# A minibinder against ScpB

The target is SMC-Scp complex subunit ScpB from Thermogymnomonas acidicola.

Target sequence: MDLIRRLEALLFATRQPLSVSDLSSLVGEEEGAVRKALRQLVKQYSGDGTAMEIRRIGHRYRMALKSEYVELAMPVAEAEMSRSEIDALAYIAKHPGCFRGELRYVVGSDYKSVLQSLKKKGLIYTRRYRNSERVRLTKAFYERFEIKEQQGEGKDVS

Starting binder sequence: MSLADEFSFEALYGLDDVDKIVIVFPDDDPNIYYLQFVDEDGNILAEFEIEFGRDGRRRIRRIK

All structures and binding effects described here are computed, and none has been measured.

## The first strand and first helix

The first mutant changes the binder's A to G at position 11, I to L at 21 and F to V at 25. A11 makes a backbone hydrogen bond to target L65. I21 and F25 pair with the target's strand, their side chains resting on its F145 and its A90, A93, K94, I147 and E149, respectively. Modeling suggests a large loss of affinity, and no reliable pose emerges. Valine may be too short to replace the ring, though the other mutations could contribute.

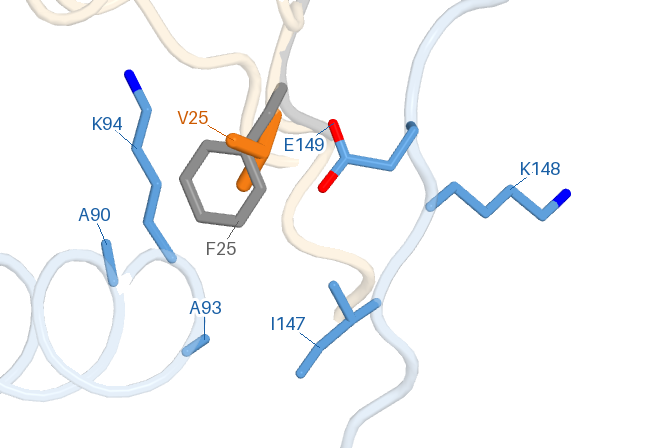
F to V at position 25 overlaid on the earlier pose near target A90, A93, K94 and I147, with the old side chain gray, the new one orange and target residues blue. These views use one predicted model apiece and draw its polar contacts as dashes; a bond that most other predictions lack is treated as absent in the text.

The next mutant combines G to Q at position 14, F to P at 25 and L to H at 35. Besides the F25 contacts, these positions provide a backbone bond from G14 to target R55 and packing of L35 against target I86. Modelled with the target, it seems a far weaker binder, and its placement is uncertain. Proline lacks the backbone NH used in strand pairing, which is one plausible cause.

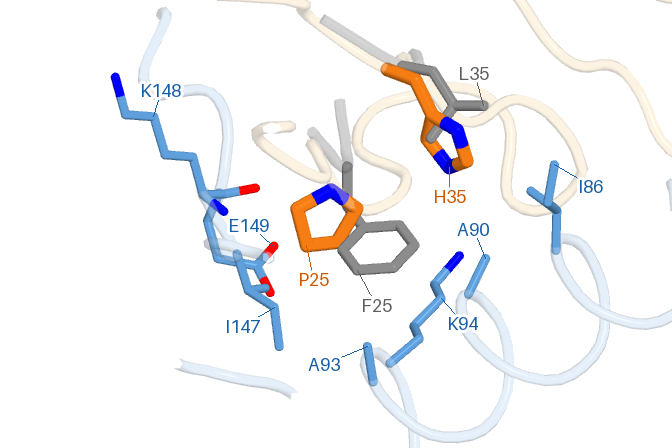
F to P at position 25 and L to H at 35, overlaid on the earlier pose near target I86, A90 and K148.

## The loop and its supporting contacts

R to L at position 54 replaces a loop residue that grazes target Y105 and V106. Predicted binding remains comparable, so the starting design stays. The pose shifts and binder I23 reaches target F141, but leucine is just as peripheral as arginine was, suggesting that the charge matters little here.

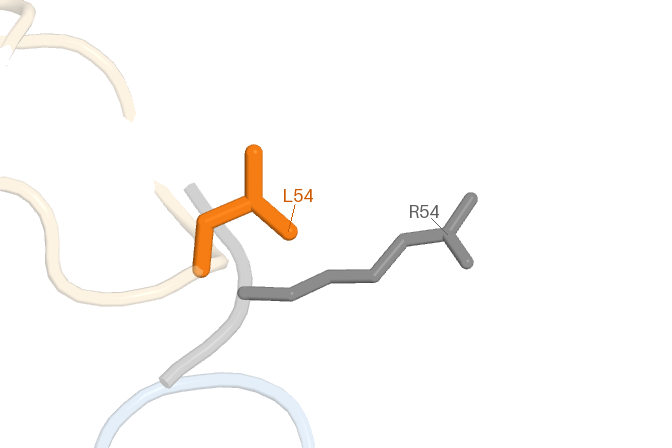
R to L at position 54, with the old binder laid onto the new pose and no target residue close enough to show.

That mutation returns alongside A to S at position 4, which has no stable contact, and A to F at 11, whose backbone bonds to target L65. All told, this mutant is predicted to bind more strongly and becomes the best design so far. Neither S4 nor F11 holds a steady contact. In the shifted pose, binder I23 meets target F141 and binder E51 makes a backbone bond to target R83, while binder E10 loses its salt bridge to target R144. Since L54 alone made no difference, the other mutations probably matter, perhaps indirectly.

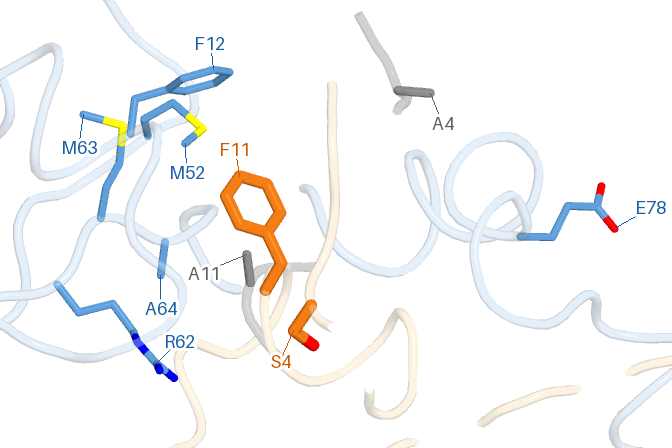
A to F at position 11 and A to S at 4, with target F12, M52, R62, M63, A64 and E78.

Next come L to I at position 12, E to K at 51 and F to M at 52. L12 lies against target A77, E51 bonds to target R83, and F52 covers target D87, A90 and Y91. Modeling suggests much lower affinity. The pose moves and none of the replacements keeps a stable contact. Methionine may not substitute for a flat ring, and lysine may be unwelcome near R83.

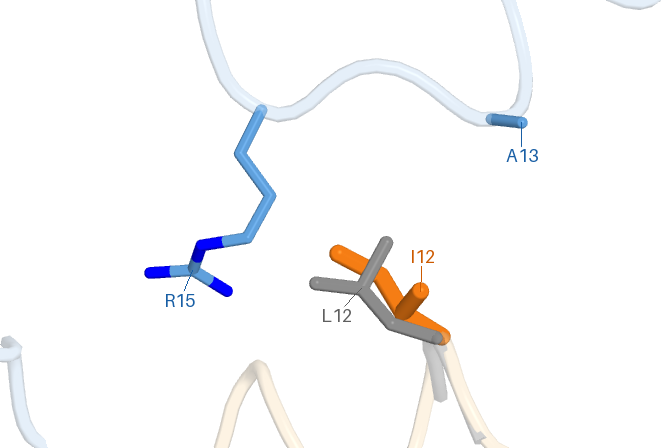
L to I at position 12, with the old binder laid onto the new pose near target A13 and R15.

R to G at position 58 removes a side chain that leans on target R83. The modelled mutant appears to be a stronger binder and becomes the best design so far. G58 makes a backbone bond to R83, and as the pose adjusts, binder F52 reaches target V106 and binder D55 pairs with the backbone of target V107. Removing a bulky positive group beside another arginine probably lets the loop settle closer.

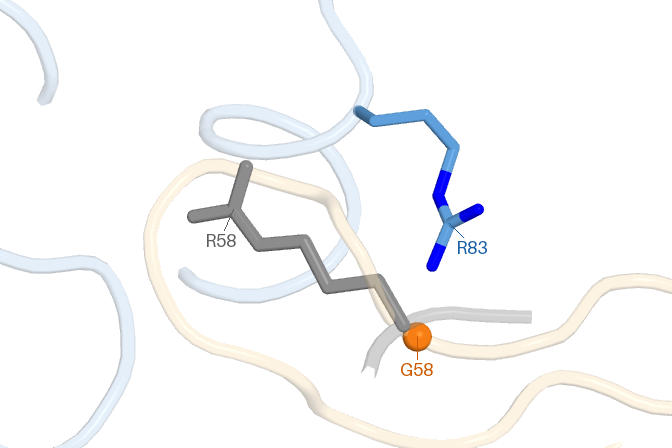
R to G at position 58 beside target R83, with the old binder laid onto the new pose.

F to Q at position 7 is paired with I to T at 23. F7 touches target M81, while I23 sits against target F141 and F145 and pairs with the backbone of E146 and K148. Predicted binding deteriorates sharply, leaving no dependable pose. Both mutations put polar groups into hydrophobic contacts, and either could be responsible.

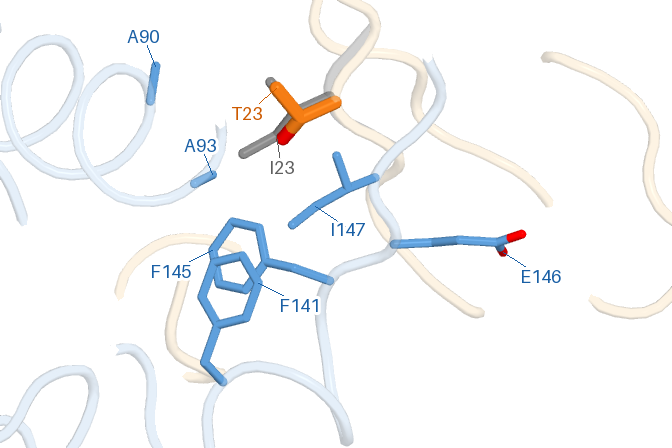
I to T at position 23, overlaid on the earlier pose near target F141, F145 and I147.

Another mutant has L to A at position 12 and L to F at 54. L12 only brushes target V70 and M74, whereas L54 now rests on target V106 and V107. Overall it is expected to bind no differently, and is not kept. With a shift in pose, A12 skims target E80 and F54 meets target G108. The ring seems to trade one contact for another.

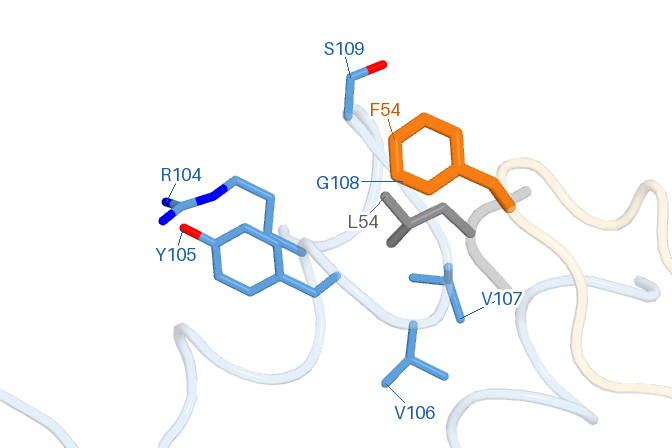
L to F at position 54, beside target R104 through S109.

M to S at position 1, L to E at 15 and E to N at 51 follow. Of the old residues, only E51 has a steady contact, its backbone bond to target R83. Modeling suggests a steep drop in affinity. That bond disappears as the pose moves, along with binder F52's packing on target D87 and V106 and binder D55's bond to target V107. The loop appears dislodged, though the contacts do not reveal by which mutation.

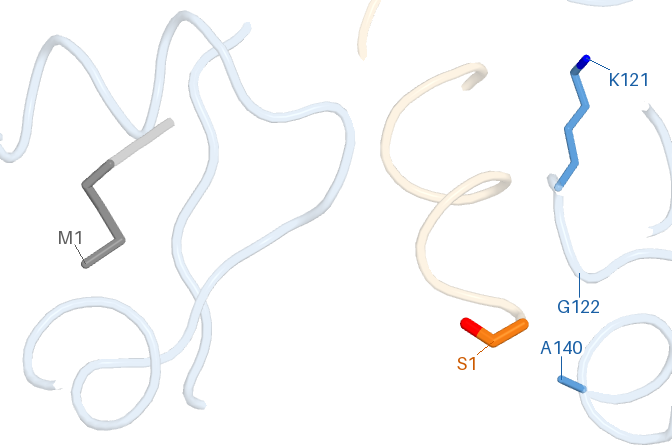
M to S at position 1, with the old binder laid onto the new pose near target K121, G122 and A140.

E to G at position 51 and D to A at 55 alter residues with backbone bonds to target R83 and V107, respectively. In the model this seems a weaker binder, and it is set aside. G51 keeps its bond, so that contact does not require glutamate. A55 loses contact, and binder F52 leaves target V106 in the shifted pose. Aspartate may support a turn shape that alanine favors less.

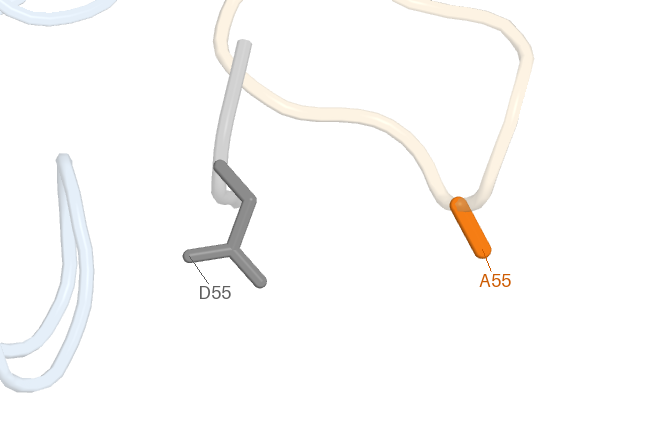
D to A at position 55, with the old binder laid onto the new pose and no target residue within drawing range.

The next pair is I to L at position 50 and D to N at 55. I50 lightly touches target R83 and D87, and D55 pairs with target V107. Predicted binding improves, making this the best design so far. L50 packs against R83 and N55 preserves the V107 bond. Binder R59 adds a backbone bond to R83, and binder S8 meets target E80. Leucine may fit the arginine's aliphatic stem better, while asparagine may keep the turn without a charge; their effects cannot be separated.

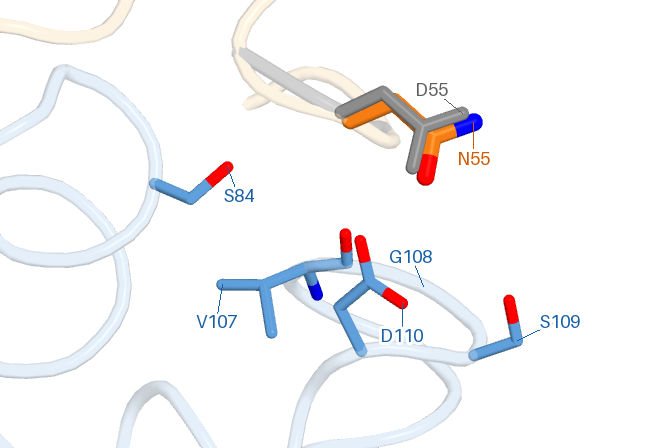
D to N at position 55, with target S84, V107, G108, S109 and D110.

## The edges and the central interface

E to I at position 6 and P to A at 26 change a residue with no stable contact and one that grazes target Q150. On balance, the mutant is predicted to bind about as well, and is not adopted. Both positions stay peripheral, which may explain the tolerance. Binder K20 gains packing on target E146, while binder D27 loses it on target Q151.

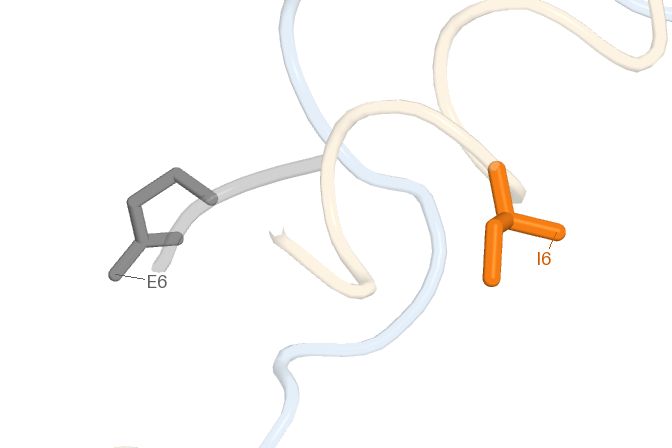
E to I at position 6, with the old binder laid onto the new pose and no target residue near enough to draw.

E to L at position 10 comes with L to R at 54 and G to R at 58. E10 again forms a salt bridge with target R144, L54 lies on target Y105 and V107, and G58 bonds to target R83. Modeling suggests that the binder loses affinity. L10 has no steady partner and R54 keeps only Y105. R58 packs on R83, bonds to target S84 and forms a salt bridge with target D87, but the backbone bonds from binder N55 to V107 and binder G56 to S84 vanish. The new contacts apparently cannot compensate.

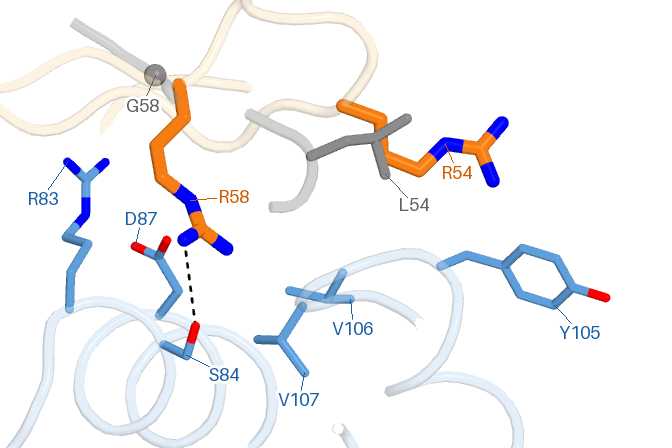
L to R at position 54 and G to R at 58, with the old binder laid onto the new pose near target R83, S84, D87 and Y105 through V107.

F to Y at position 9, F to L at 25 and L to N at 50 alter contacts with target I86, the patch around target A90 and target R83, respectively. The modelled mutant looks far weaker as a binder. Y9 keeps I86 and adds target M81. L25 maintains strand pairing but loses A90 and target E149, N50 scarcely reaches R83, and binder L54 and N55 release target V107. Reduced hydrophobic packing at 25 and 50 is a plausible cause.

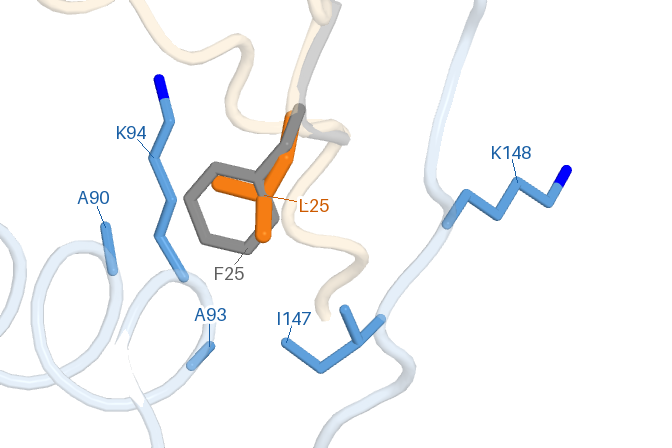
F to L at position 25, with the old binder laid onto the new pose near target A90, A93, K94 and I147.

S to W at position 8, F to G at 9 and F to E at 25 come together. S8 touches target A79 and E80, F9 touches target I86, and F25 covers the A90 patch. Computed binding deteriorates severely, with no credible pose. Losing both rings and putting a charge on a largely nonpolar patch could explain this, as could tryptophan's bulk.

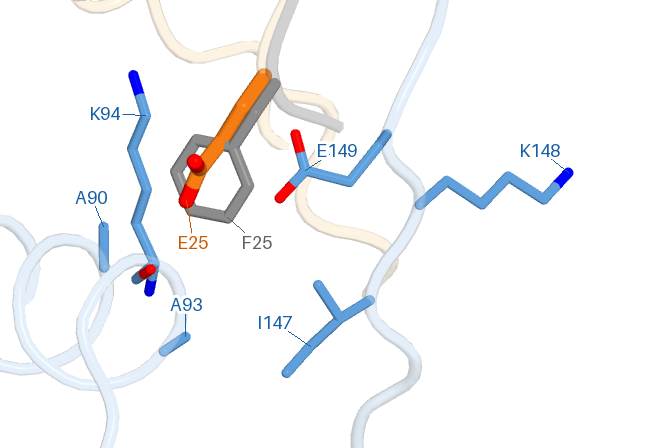
F to E at position 25, overlaid on the earlier pose near target A90, A93, K94 and I147.

L to R at position 54 and G to R at 58 now appear by themselves, replacing the residues that contact target Y105, V107 and R83. Taken together, they are predicted to weaken binding. The pose shifts, leaving R54 skimming target V106 and R58 against target M74. Binder N55 and G56 again lose their backbone bonds. The arginines thus suffice for a loss even with E10 intact, and the earlier single mutations make position 58 the likelier cause.

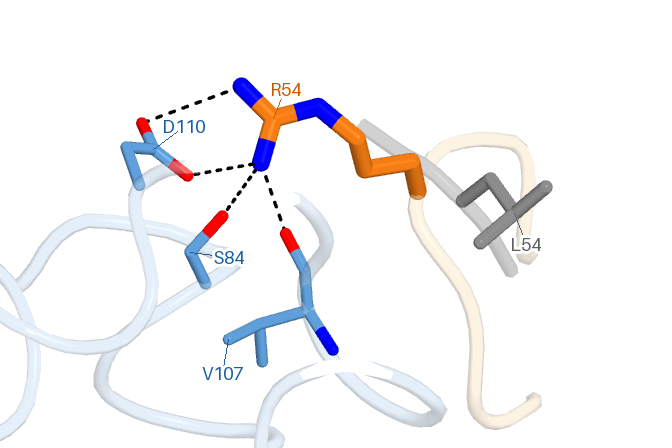
L to R at position 54, with the old binder laid onto the new pose near target S84, V107 and D110.

I to N at position 21 accompanies F to L at 52. I21 packs on target F145 and pairs with target R144 and E146, while F52 spans target D87, A90, Y91 and V106. Modeling suggests a major loss of affinity and gives no trustworthy pose. Asparagine may be too polar for F145, or leucine too small to span the ring's contacts.

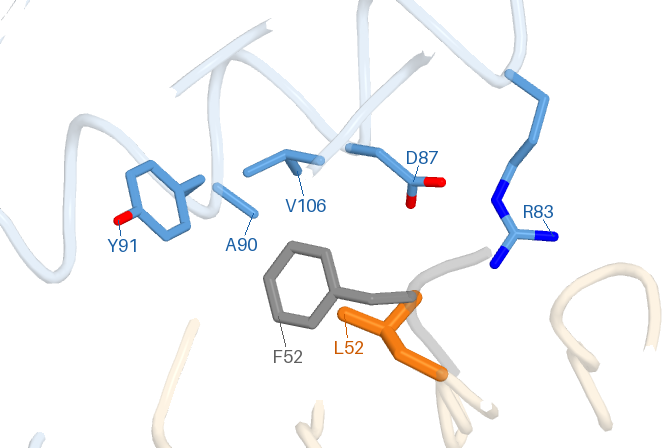
F to L at position 52, overlaid on the earlier pose near target D87, A90, Y91 and V106.

D to N at position 28 neutralizes a residue at the fringe of target G152 and K155. The mutant seems no different as a binder in the model, and is not carried forward. N28 still brushes G152, and binder F7 gains contact with target I86. Any attraction to K155 probably contributes little.

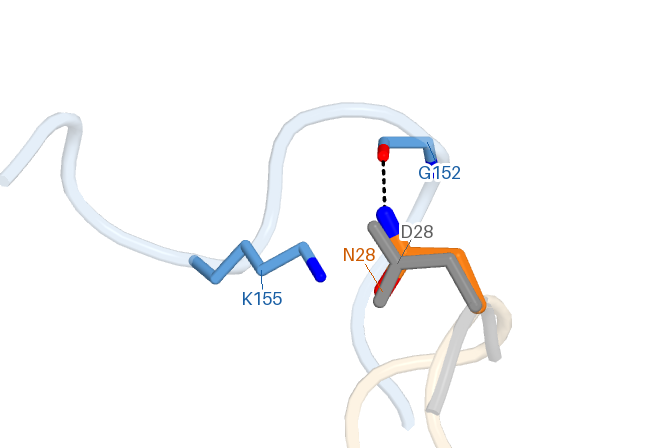
D to N at position 28, with the old binder laid onto the new pose near target G152 and K155.

K to F at position 20 is combined with Y to F at 33. K20 grazes target E143, R144 and E146, while Y33 packs on target I86 and A90 and hydrogen-bonds to target D87. Predicted binding deteriorates, and the pose shifts. F20 rests on E146, and F33 keeps its packing but cannot bond to D87. The missing hydroxyl is a likely reason, though losing a lysine near glutamates may also count.

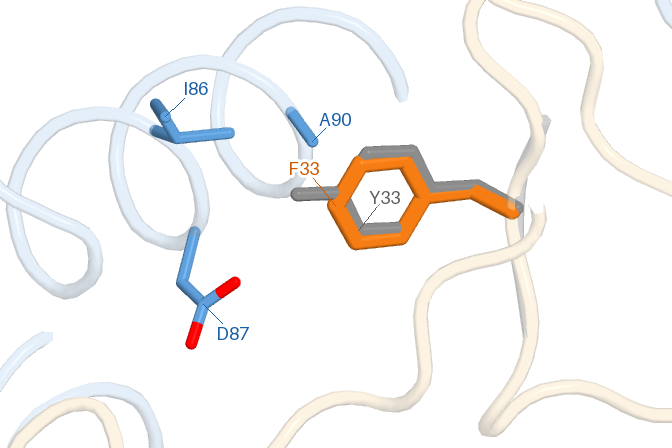
Y to F at position 33, with the old binder laid onto the new pose near target I86, D87 and A90.

## The interface as a whole

The best design overall carries A to S at position 4, A to F at 11, I to L at 50, R to L at 54, D to N at 55 and R to G at 58. It is predicted to bind far better than the starting design, with a confidently modelled interface.

Final binder sequence: MSLSDEFSFEFLYGLDDVDKIVIVFPDDDPNIYYLQFVDEDGNILAEFELEFGLNGRGRIRRIK

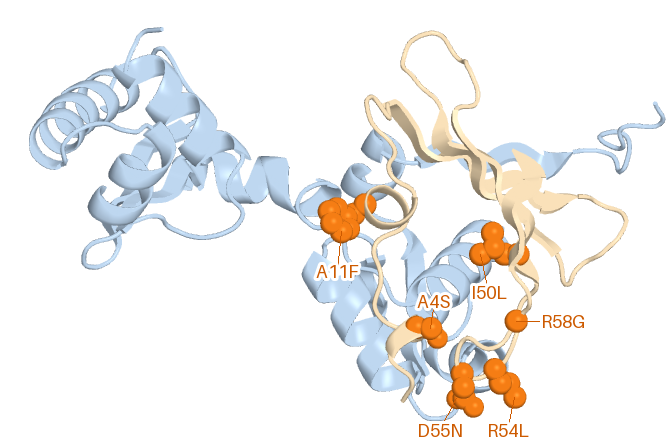
The final complex, with the target pale blue, the binder pale orange and side chains that differ from the start as orange spheres.

The predictions favor a binder strand paired with target R144 through Q150, with hydrophobic I21 and I23 against target F145 and F141, and F25 over target A90, A93, K94 and I147. Along the target's helix, they favor F9 on I86, F52 on A90 and Y91, and Y33 with its hydroxyl toward D87. Every mutant altering binder position 21, 23, 25 or 52 fares far worse, although each also carries other mutations.

Near target R83, S84 and V107, the predictions favor a close-fitting binder loop held largely by backbone bonds: leucine at 50, glutamate retained at 51, a hydrophobic residue at 54, asparagine or aspartate at 55, and glycine at 58, the one improvement isolated by a single mutation. Peripheral binder positions 6, 26 and 28 appear tolerant. The models argue against shrinking the central aromatic residues, putting polar groups or proline at the strand's hydrophobic positions, and placing arginine at 58, even where it offers a salt bridge.